Client: The target is NrdH-redoxin from Actinomycetes: MTRVTSWLSPWQGGRSLRLEEVLAMPESEREVVIYWRPGCGYCLQLRTSLGALGEQAQWINIWQDDAAAAFVRSVNDGNETVPTVVMDGIPHTNPDPDTVRERLEAVA

The starting design is a 74-residue minibinder: SEEEEEKERLFKAINALFDEISDELKKKGFPKEFIEMLENSRDEMQEDFENNDSSVEEYQEAYDMLQMILDDLQ

Structure prediction before any mutation:
Amino acid sequence: MTRVTSWLSPWQGGRSLRLEEVLAMPESEREVVIYWRPGCGYCLQLRTSLGALGEQAQWINIWQDDAAAAFVRSVNDGNETVPTVVMDGIPHTNPDPDTVRERLEAVA
Amino acid sequence: SEEEEEKERLFKAINALFDEISDELKKKGFPKEFIEMLENSRDEMQEDFENNDSSVEEYQEAYDMLQMILDDLQ
């Protein structure tokens, strides 16, 4: 894993799991899955908009997970477009943060 | 040395990227918290440069990430 220095840590995002780890979880713990990468401005905007509620979602860093990157390409016409959010098994490319927030509130 | 010259070149290029990203964030109406995070990152980079703490490779990585951020915003 390549680390950018601590001075870019806000742009590196928080803790992430690998896709295989998320798929091993009970379905009730992975109702919202967010695919992202370091340096993605819209990913940071989404994470910031969700605040603490974002901890209810599973975050997958596609930069560290070839299978996750392949999945994102498969639902975005070959492009690694992030954020891509899977809600109830349905992928949404760069969804409105309010849509994601509403779904996460329903999980609670 | 060539490494020191490259670090200085990257340092200047990185500062230019910070300026461009800041301008894009302001144009697009991002909350000022994003601009504050960006400026905190710049301050840490400047301290790192003064302390000669990081390698040219780490500066290249920082440049690449800042360029990706800028590309996403444009």

Where do they meet?

Consultant: The structures and outcomes here all come from comparing computed models, not from measurements. The target offers a helix bearing Trp7, Leu8 and Trp11, the Arg37 to Cys40 loop, and a helix from Gly41 onward. The binder covers these mainly with helices 2 and 3.

Client: How does the binder fare with F34Q/S54N/M65I?

Consultant: It is predicted to bind worse. In the template, our running best, Phe34 rests on target Leu44, Gln45 and Thr48, Met65 meets target Leu8 and Gly39, and Ser54 has no lasting partner. The candidate cannot be placed reliably, so lost hydrophobic packing is only a possible cause.

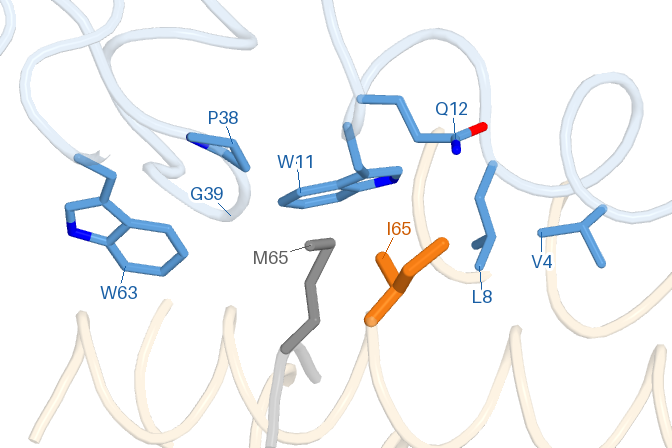
M65I near target Leu8 and Gly39, with the old side chain gray, the new one orange and target residues blue. The close-ups each come from a single predicted structure, whose polar contacts are dashed; only those that persist from model to model count as bonds in the text.

Client: What about D53Q/Y59F/M68I?

Consultant: Computed binding goes up, making this the template. On binder helix 3, Phe59 reaches target Trp7, where tyrosine made no consistent contact. Binder Ile68 settles against target Trp63, whereas methionine only grazed Arg37 and Gly39. Loop position 53 stays unengaged. The new tryptophan contacts plausibly help, though no mutation is isolated.

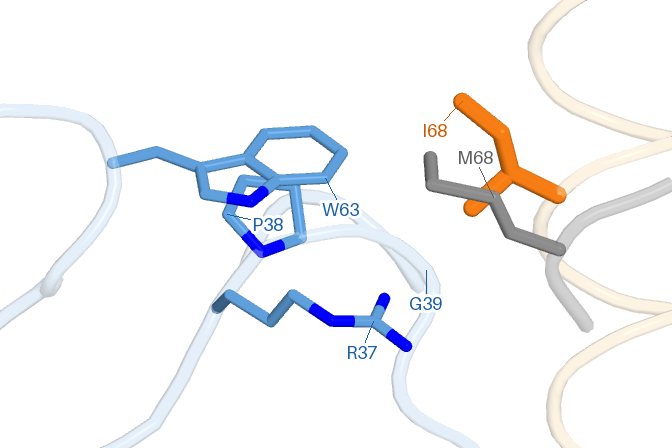
M68I beside target Arg37, Gly39 and Trp63.

Client: And S41T/I69F?

Consultant: That is a much poorer predicted binder, with no dependable placement. The template's Ser41 hydrogen-bonds to the target Trp7 backbone, and its Ile69 fits against target Trp11 and Gly39. Extra bulk might disturb either spot.

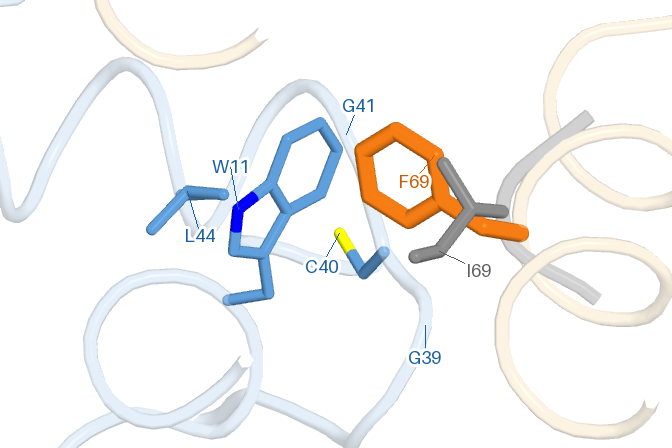
I69F with target Trp11, Gly39 and Cys40.

Client: What does F34I/M65F do?

Consultant: It outperforms the template in silico and replaces it. On binder helix 2, Ile34 keeps the phenylalanine's partners and adds target Trp11. Binder Met65 by now touches only target Leu8, while Phe65 also spans Trp11, Gln12, Pro38 and Gly39. The ring seems to fill the space between the target's helix and loop, but either mutation may contribute.

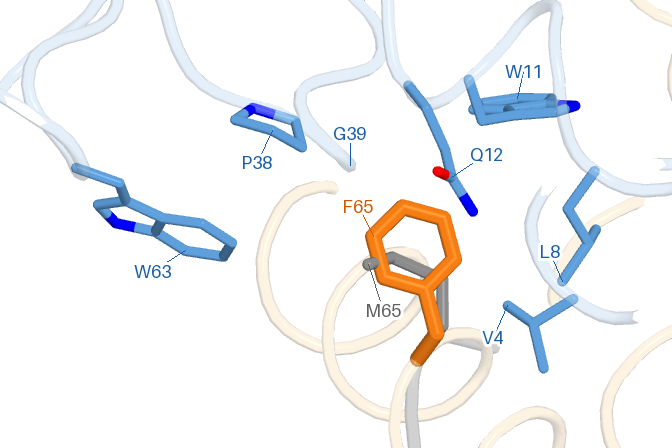
M65F among target Leu8, Trp11, Gln12, Pro38 and Gly39.

Client: How about S41T/M45F/L73I?

Consultant: Computed binding drops sharply. Binder Thr41 gives up serine's bond to the target Trp7 backbone, instead lying against Trp7 and Trp11 and bonding to the latter. Binder Phe45 stays on Trp7 as methionine did, and position 73, previously free, skims target Gly41 and Tyr42. The lost backbone bond may matter.

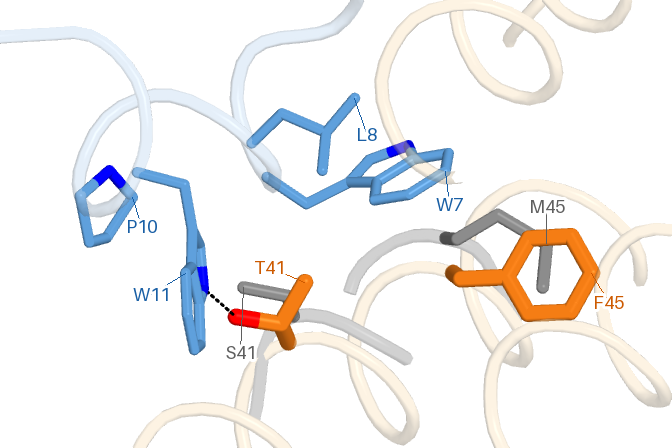
S41T/M45F near target Trp7 and Trp11.

Client: And Q53L/D72S?

Consultant: This is a better predicted binder and becomes the template. Binder Asp72 had a salt bridge to target Arg37 and a hydrogen bond to the Gly41 backbone. Ser72 loses the bridge but bonds to the backbones of both Gly39 and Gly41, still touching Cys40. Binder position 53 largely withdraws from target Arg3. A small hydroxyl may suit the glycines' exposed backbone, though the two effects cannot be separated.

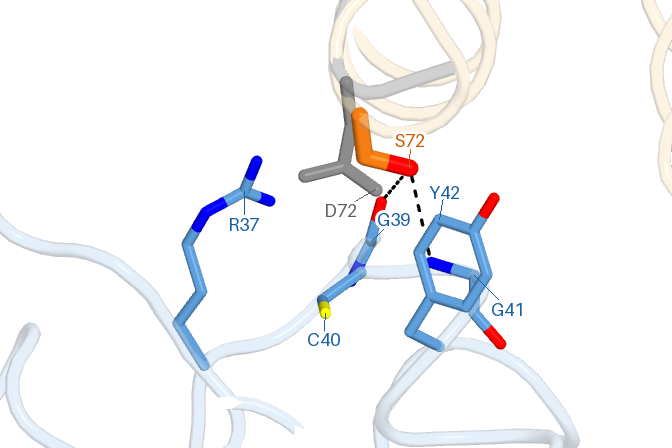
D72S beside target Arg37, Gly39, Cys40 and Gly41.

Client: What does I69F do alone?

Consultant: It is expected to be a much weaker binder. The ring keeps target Trp11 and Gly39 and adds Cys40, Gly41 and Leu44, but binder Ile34 loses Trp11 and binder Leu66 loses target Leu8. It probably gains contacts by crowding out the packing around it.

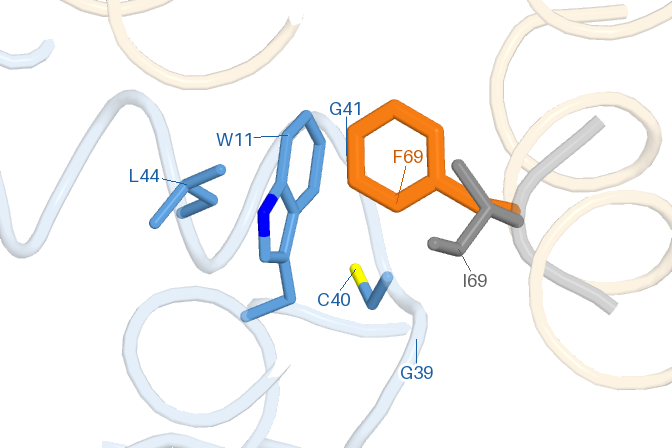
I69F among target Trp11, Gly39, Cys40, Gly41 and Leu44.

Client: What happens with I34W/F59N/A62I?

Consultant: It underperforms badly in silico, and its position on the target is uncertain. The template's Ile34 sits against target Trp11, Leu44 and Gln45, while its Phe59 and Ala62 touch target Trp7. Enlarging two side chains and removing a ring could spoil both patches.

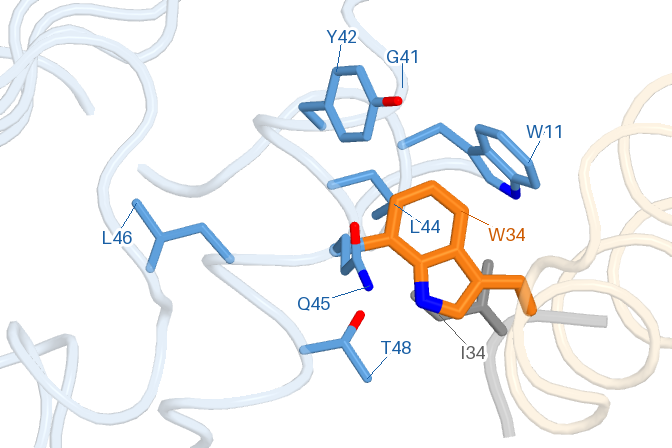
I34W near target Trp11, Leu44 and Gln45.

Client: And D48R/I69R?

Consultant: It is predicted to bind far worse, and no trustworthy complex emerges. Binder Asp48 forms a salt bridge with target Arg3 and a hydrogen bond with Trp7. Arginine there might repel Arg3, while replacing binder Ile69 could bury a charge beside target Trp11.

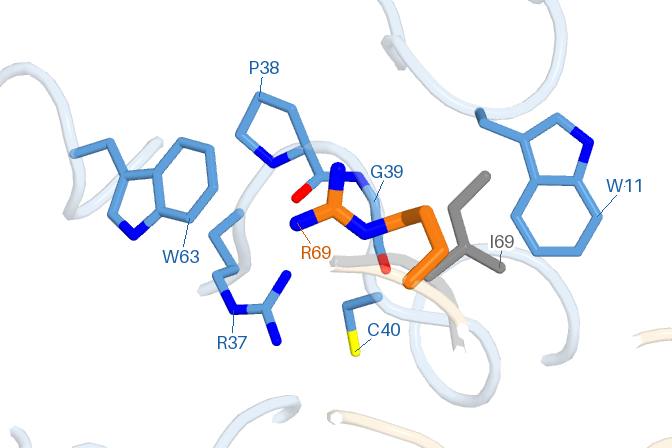
I69R laid onto the template's pose, near target Trp11, Arg37 and Gly39.

Client: How does M45F/I69L compare?

Consultant: Computed binding goes down steeply. Binder Leu69 retains target Trp11 but misses Gly39. Binder Phe45 still meets target Trp7, yet binder Asp48 loses its hydrogen bond to that residue. Either disturbance could be responsible.

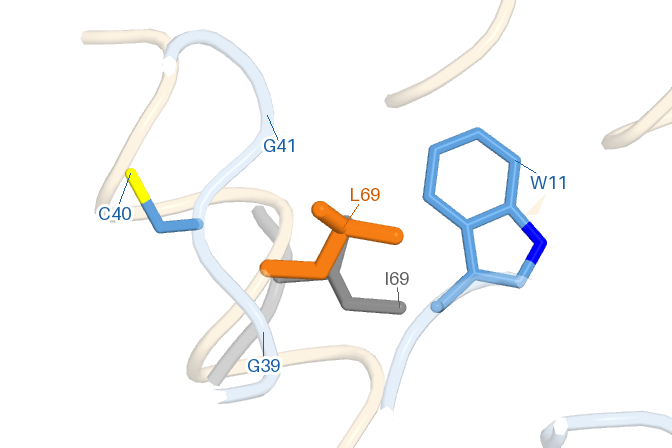
I69L with target Trp11 and Gly39.

Client: And I34M/I69L?

Consultant: This too is a far poorer predicted binder. Binder Met34 keeps isoleucine's partners, target Trp11, Leu44 and Gln45, while Leu69 again misses target Gly39. Both leucine candidates also lose binder Glu33's contact with target Thr48. Shape at 69 appears to matter beyond hydrophobicity, although leucine is not tested alone.

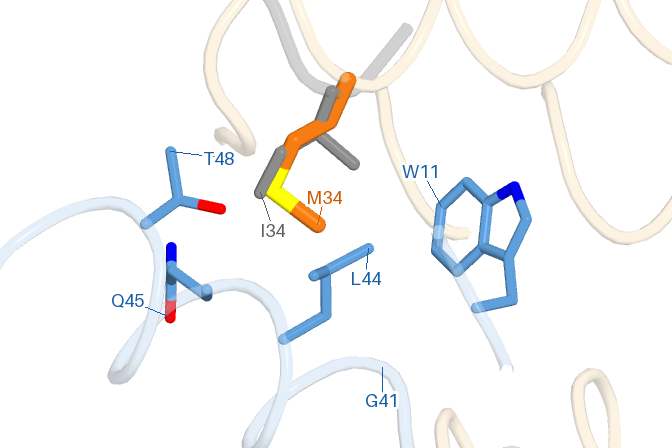
I34M beside target Trp11, Leu44 and Gln45.

Client: What about I68R/I69V?

Consultant: It underperforms in silico. Binder Val69 preserves the contacts with target Trp11 and Gly39, and binder Arg68 stays on target Trp63 while adding a backbone hydrogen bond to Arg37. The contacts do not explain the decline.

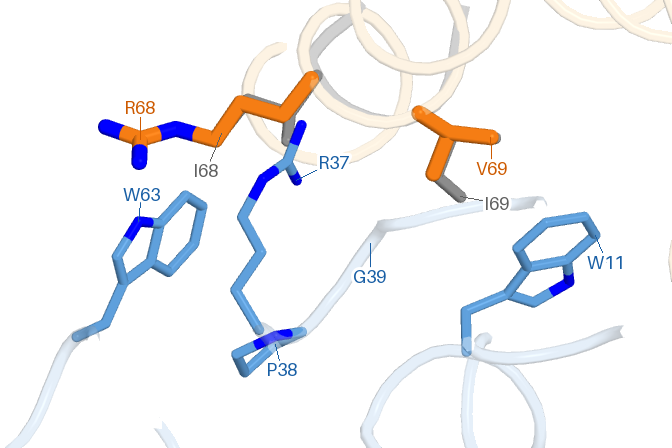
I68R/I69V near target Trp11, Arg37, Gly39 and Trp63.

Client: What does L66Y do?

Consultant: A much weaker binder is expected. On helix 3, Leu66 simply rests on target Leu8. Tyrosine also reaches target Trp7 and Trp11 and bonds to the Trp7 backbone, but binder Asp48 and Ser54 lose their packing on Trp7, and Ser54 its bond to target Arg3. The larger ring apparently unsettles its neighbours.

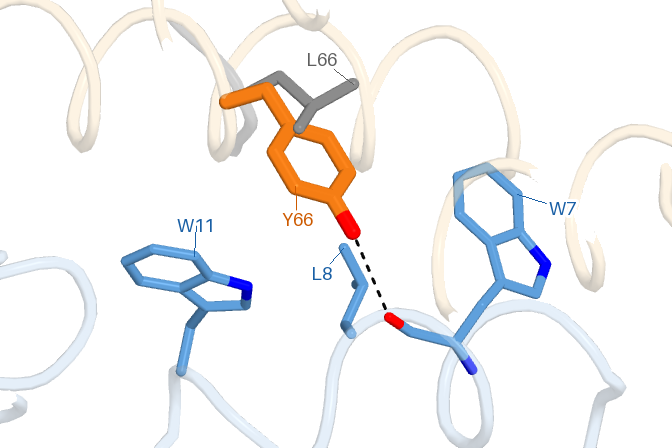
L66Y among target Trp7, Leu8 and Trp11.

Client: And P31L?

Consultant: It is predicted to bind better and is carried forward as the template. In the binder loop before helix 2, proline leaned on target Gln45. Leucine makes a backbone hydrogen bond to Gln45 and lies against target Thr48 and Ser49. Unlike proline, it has a backbone NH to donate, which may explain the gain along with its longer reach.

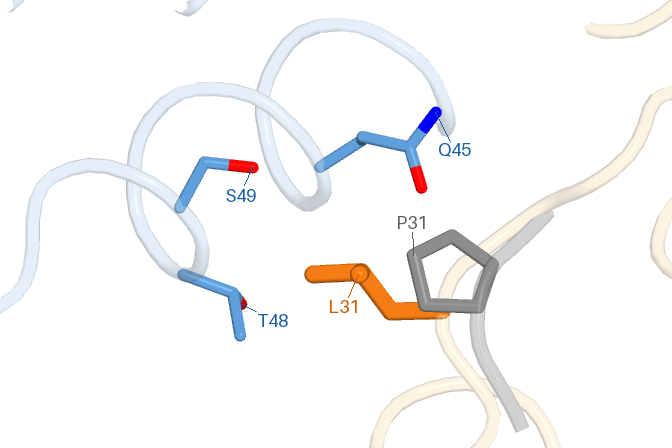
P31L beside target Gln45, Thr48 and Ser49.

Client: How about L31Q/I34D?

Consultant: Computed binding falls a long way, leaving no credible arrangement to inspect. The template's Leu31 and Ile34 together cover target Trp11, Leu44, Gln45, Thr48 and Ser49. Polar replacements, especially a charged one, are probably costly to bury there.

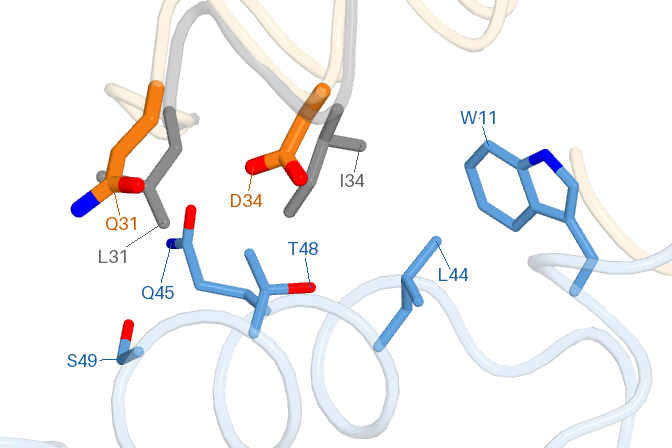
L31Q/I34D laid onto the template's pose, near target Trp11, Leu44, Gln45 and Thr48.

Client: And I68D/L73Y?

Consultant: The candidate underperforms heavily in silico. Binder Asp68 hardly reaches target Trp63, isoleucine's partner. Binder Tyr73 presses on target Gly41, which leucine only brushed, and bonds to Trp11, but binder Leu25 and Ile34 lose that tryptophan. The new bond seemingly cannot repay the lost packing.

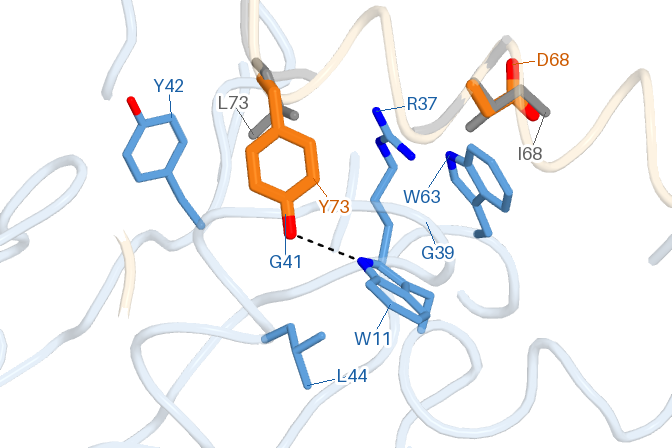
I68D/L73Y with target Trp11, Gly41 and Trp63.

Client: What about E5R?

Consultant: Computed binding is essentially unchanged, so the template stays. Neither glutamate nor arginine at this helix 1 position engages the target.

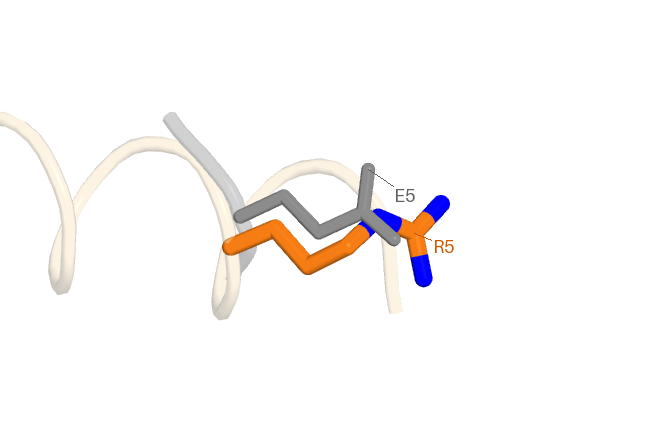
E5R, with no target residue close enough to draw.

Client: Which design comes out best overall?

Consultant: The one carrying P31L/F34I/D53L/Y59F/M65F/M68I/D72S: SEEEEEKERLFKAINALFDEISDELKKKGFLKEIIEMLENSRDEMQEDFENNLSSVEEFQEAYDFLQIILDSLQ

It is predicted to bind far better than the start, with a confidently modelled interface.

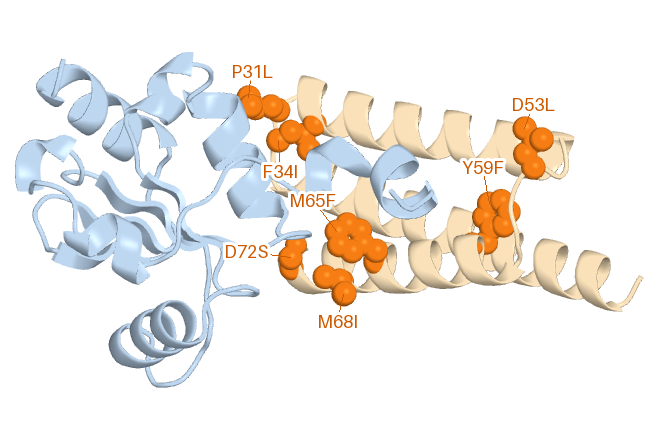
The final complex, with the target pale blue, the binder pale orange and side chains that differ from the start as orange spheres.

Client: So what does this target want from a binder?

Consultant: The predictions favor closely fitted hydrophobic side chains around its tryptophans. Binder Met45, Phe59 and Ala62 surround target Trp7. Binder Ile34, Leu38, Phe65 and Ile69 cover target Trp11. The binder's Leu66 meets target Leu8, its Ile68 meets Trp63, and its Leu31 extends the interface to Thr48 and Ser49 while bonding to Gln45.

They also favor small polar groups facing target backbone, namely binder Ser41 at Trp7 and Ser72 at Gly39 and Gly41, plus acidic Asp48 opposite target Arg3. Many of these preferences rest on combined mutations or contacts alone, so they are tentative individually.

The predictions argue most directly against aromatic bulk at binder positions 66 and 69, and every candidate replacing Ile69 fares worse. They also discourage charges at 34 and 68, and new contacts that come at the expense of existing tryptophan packing.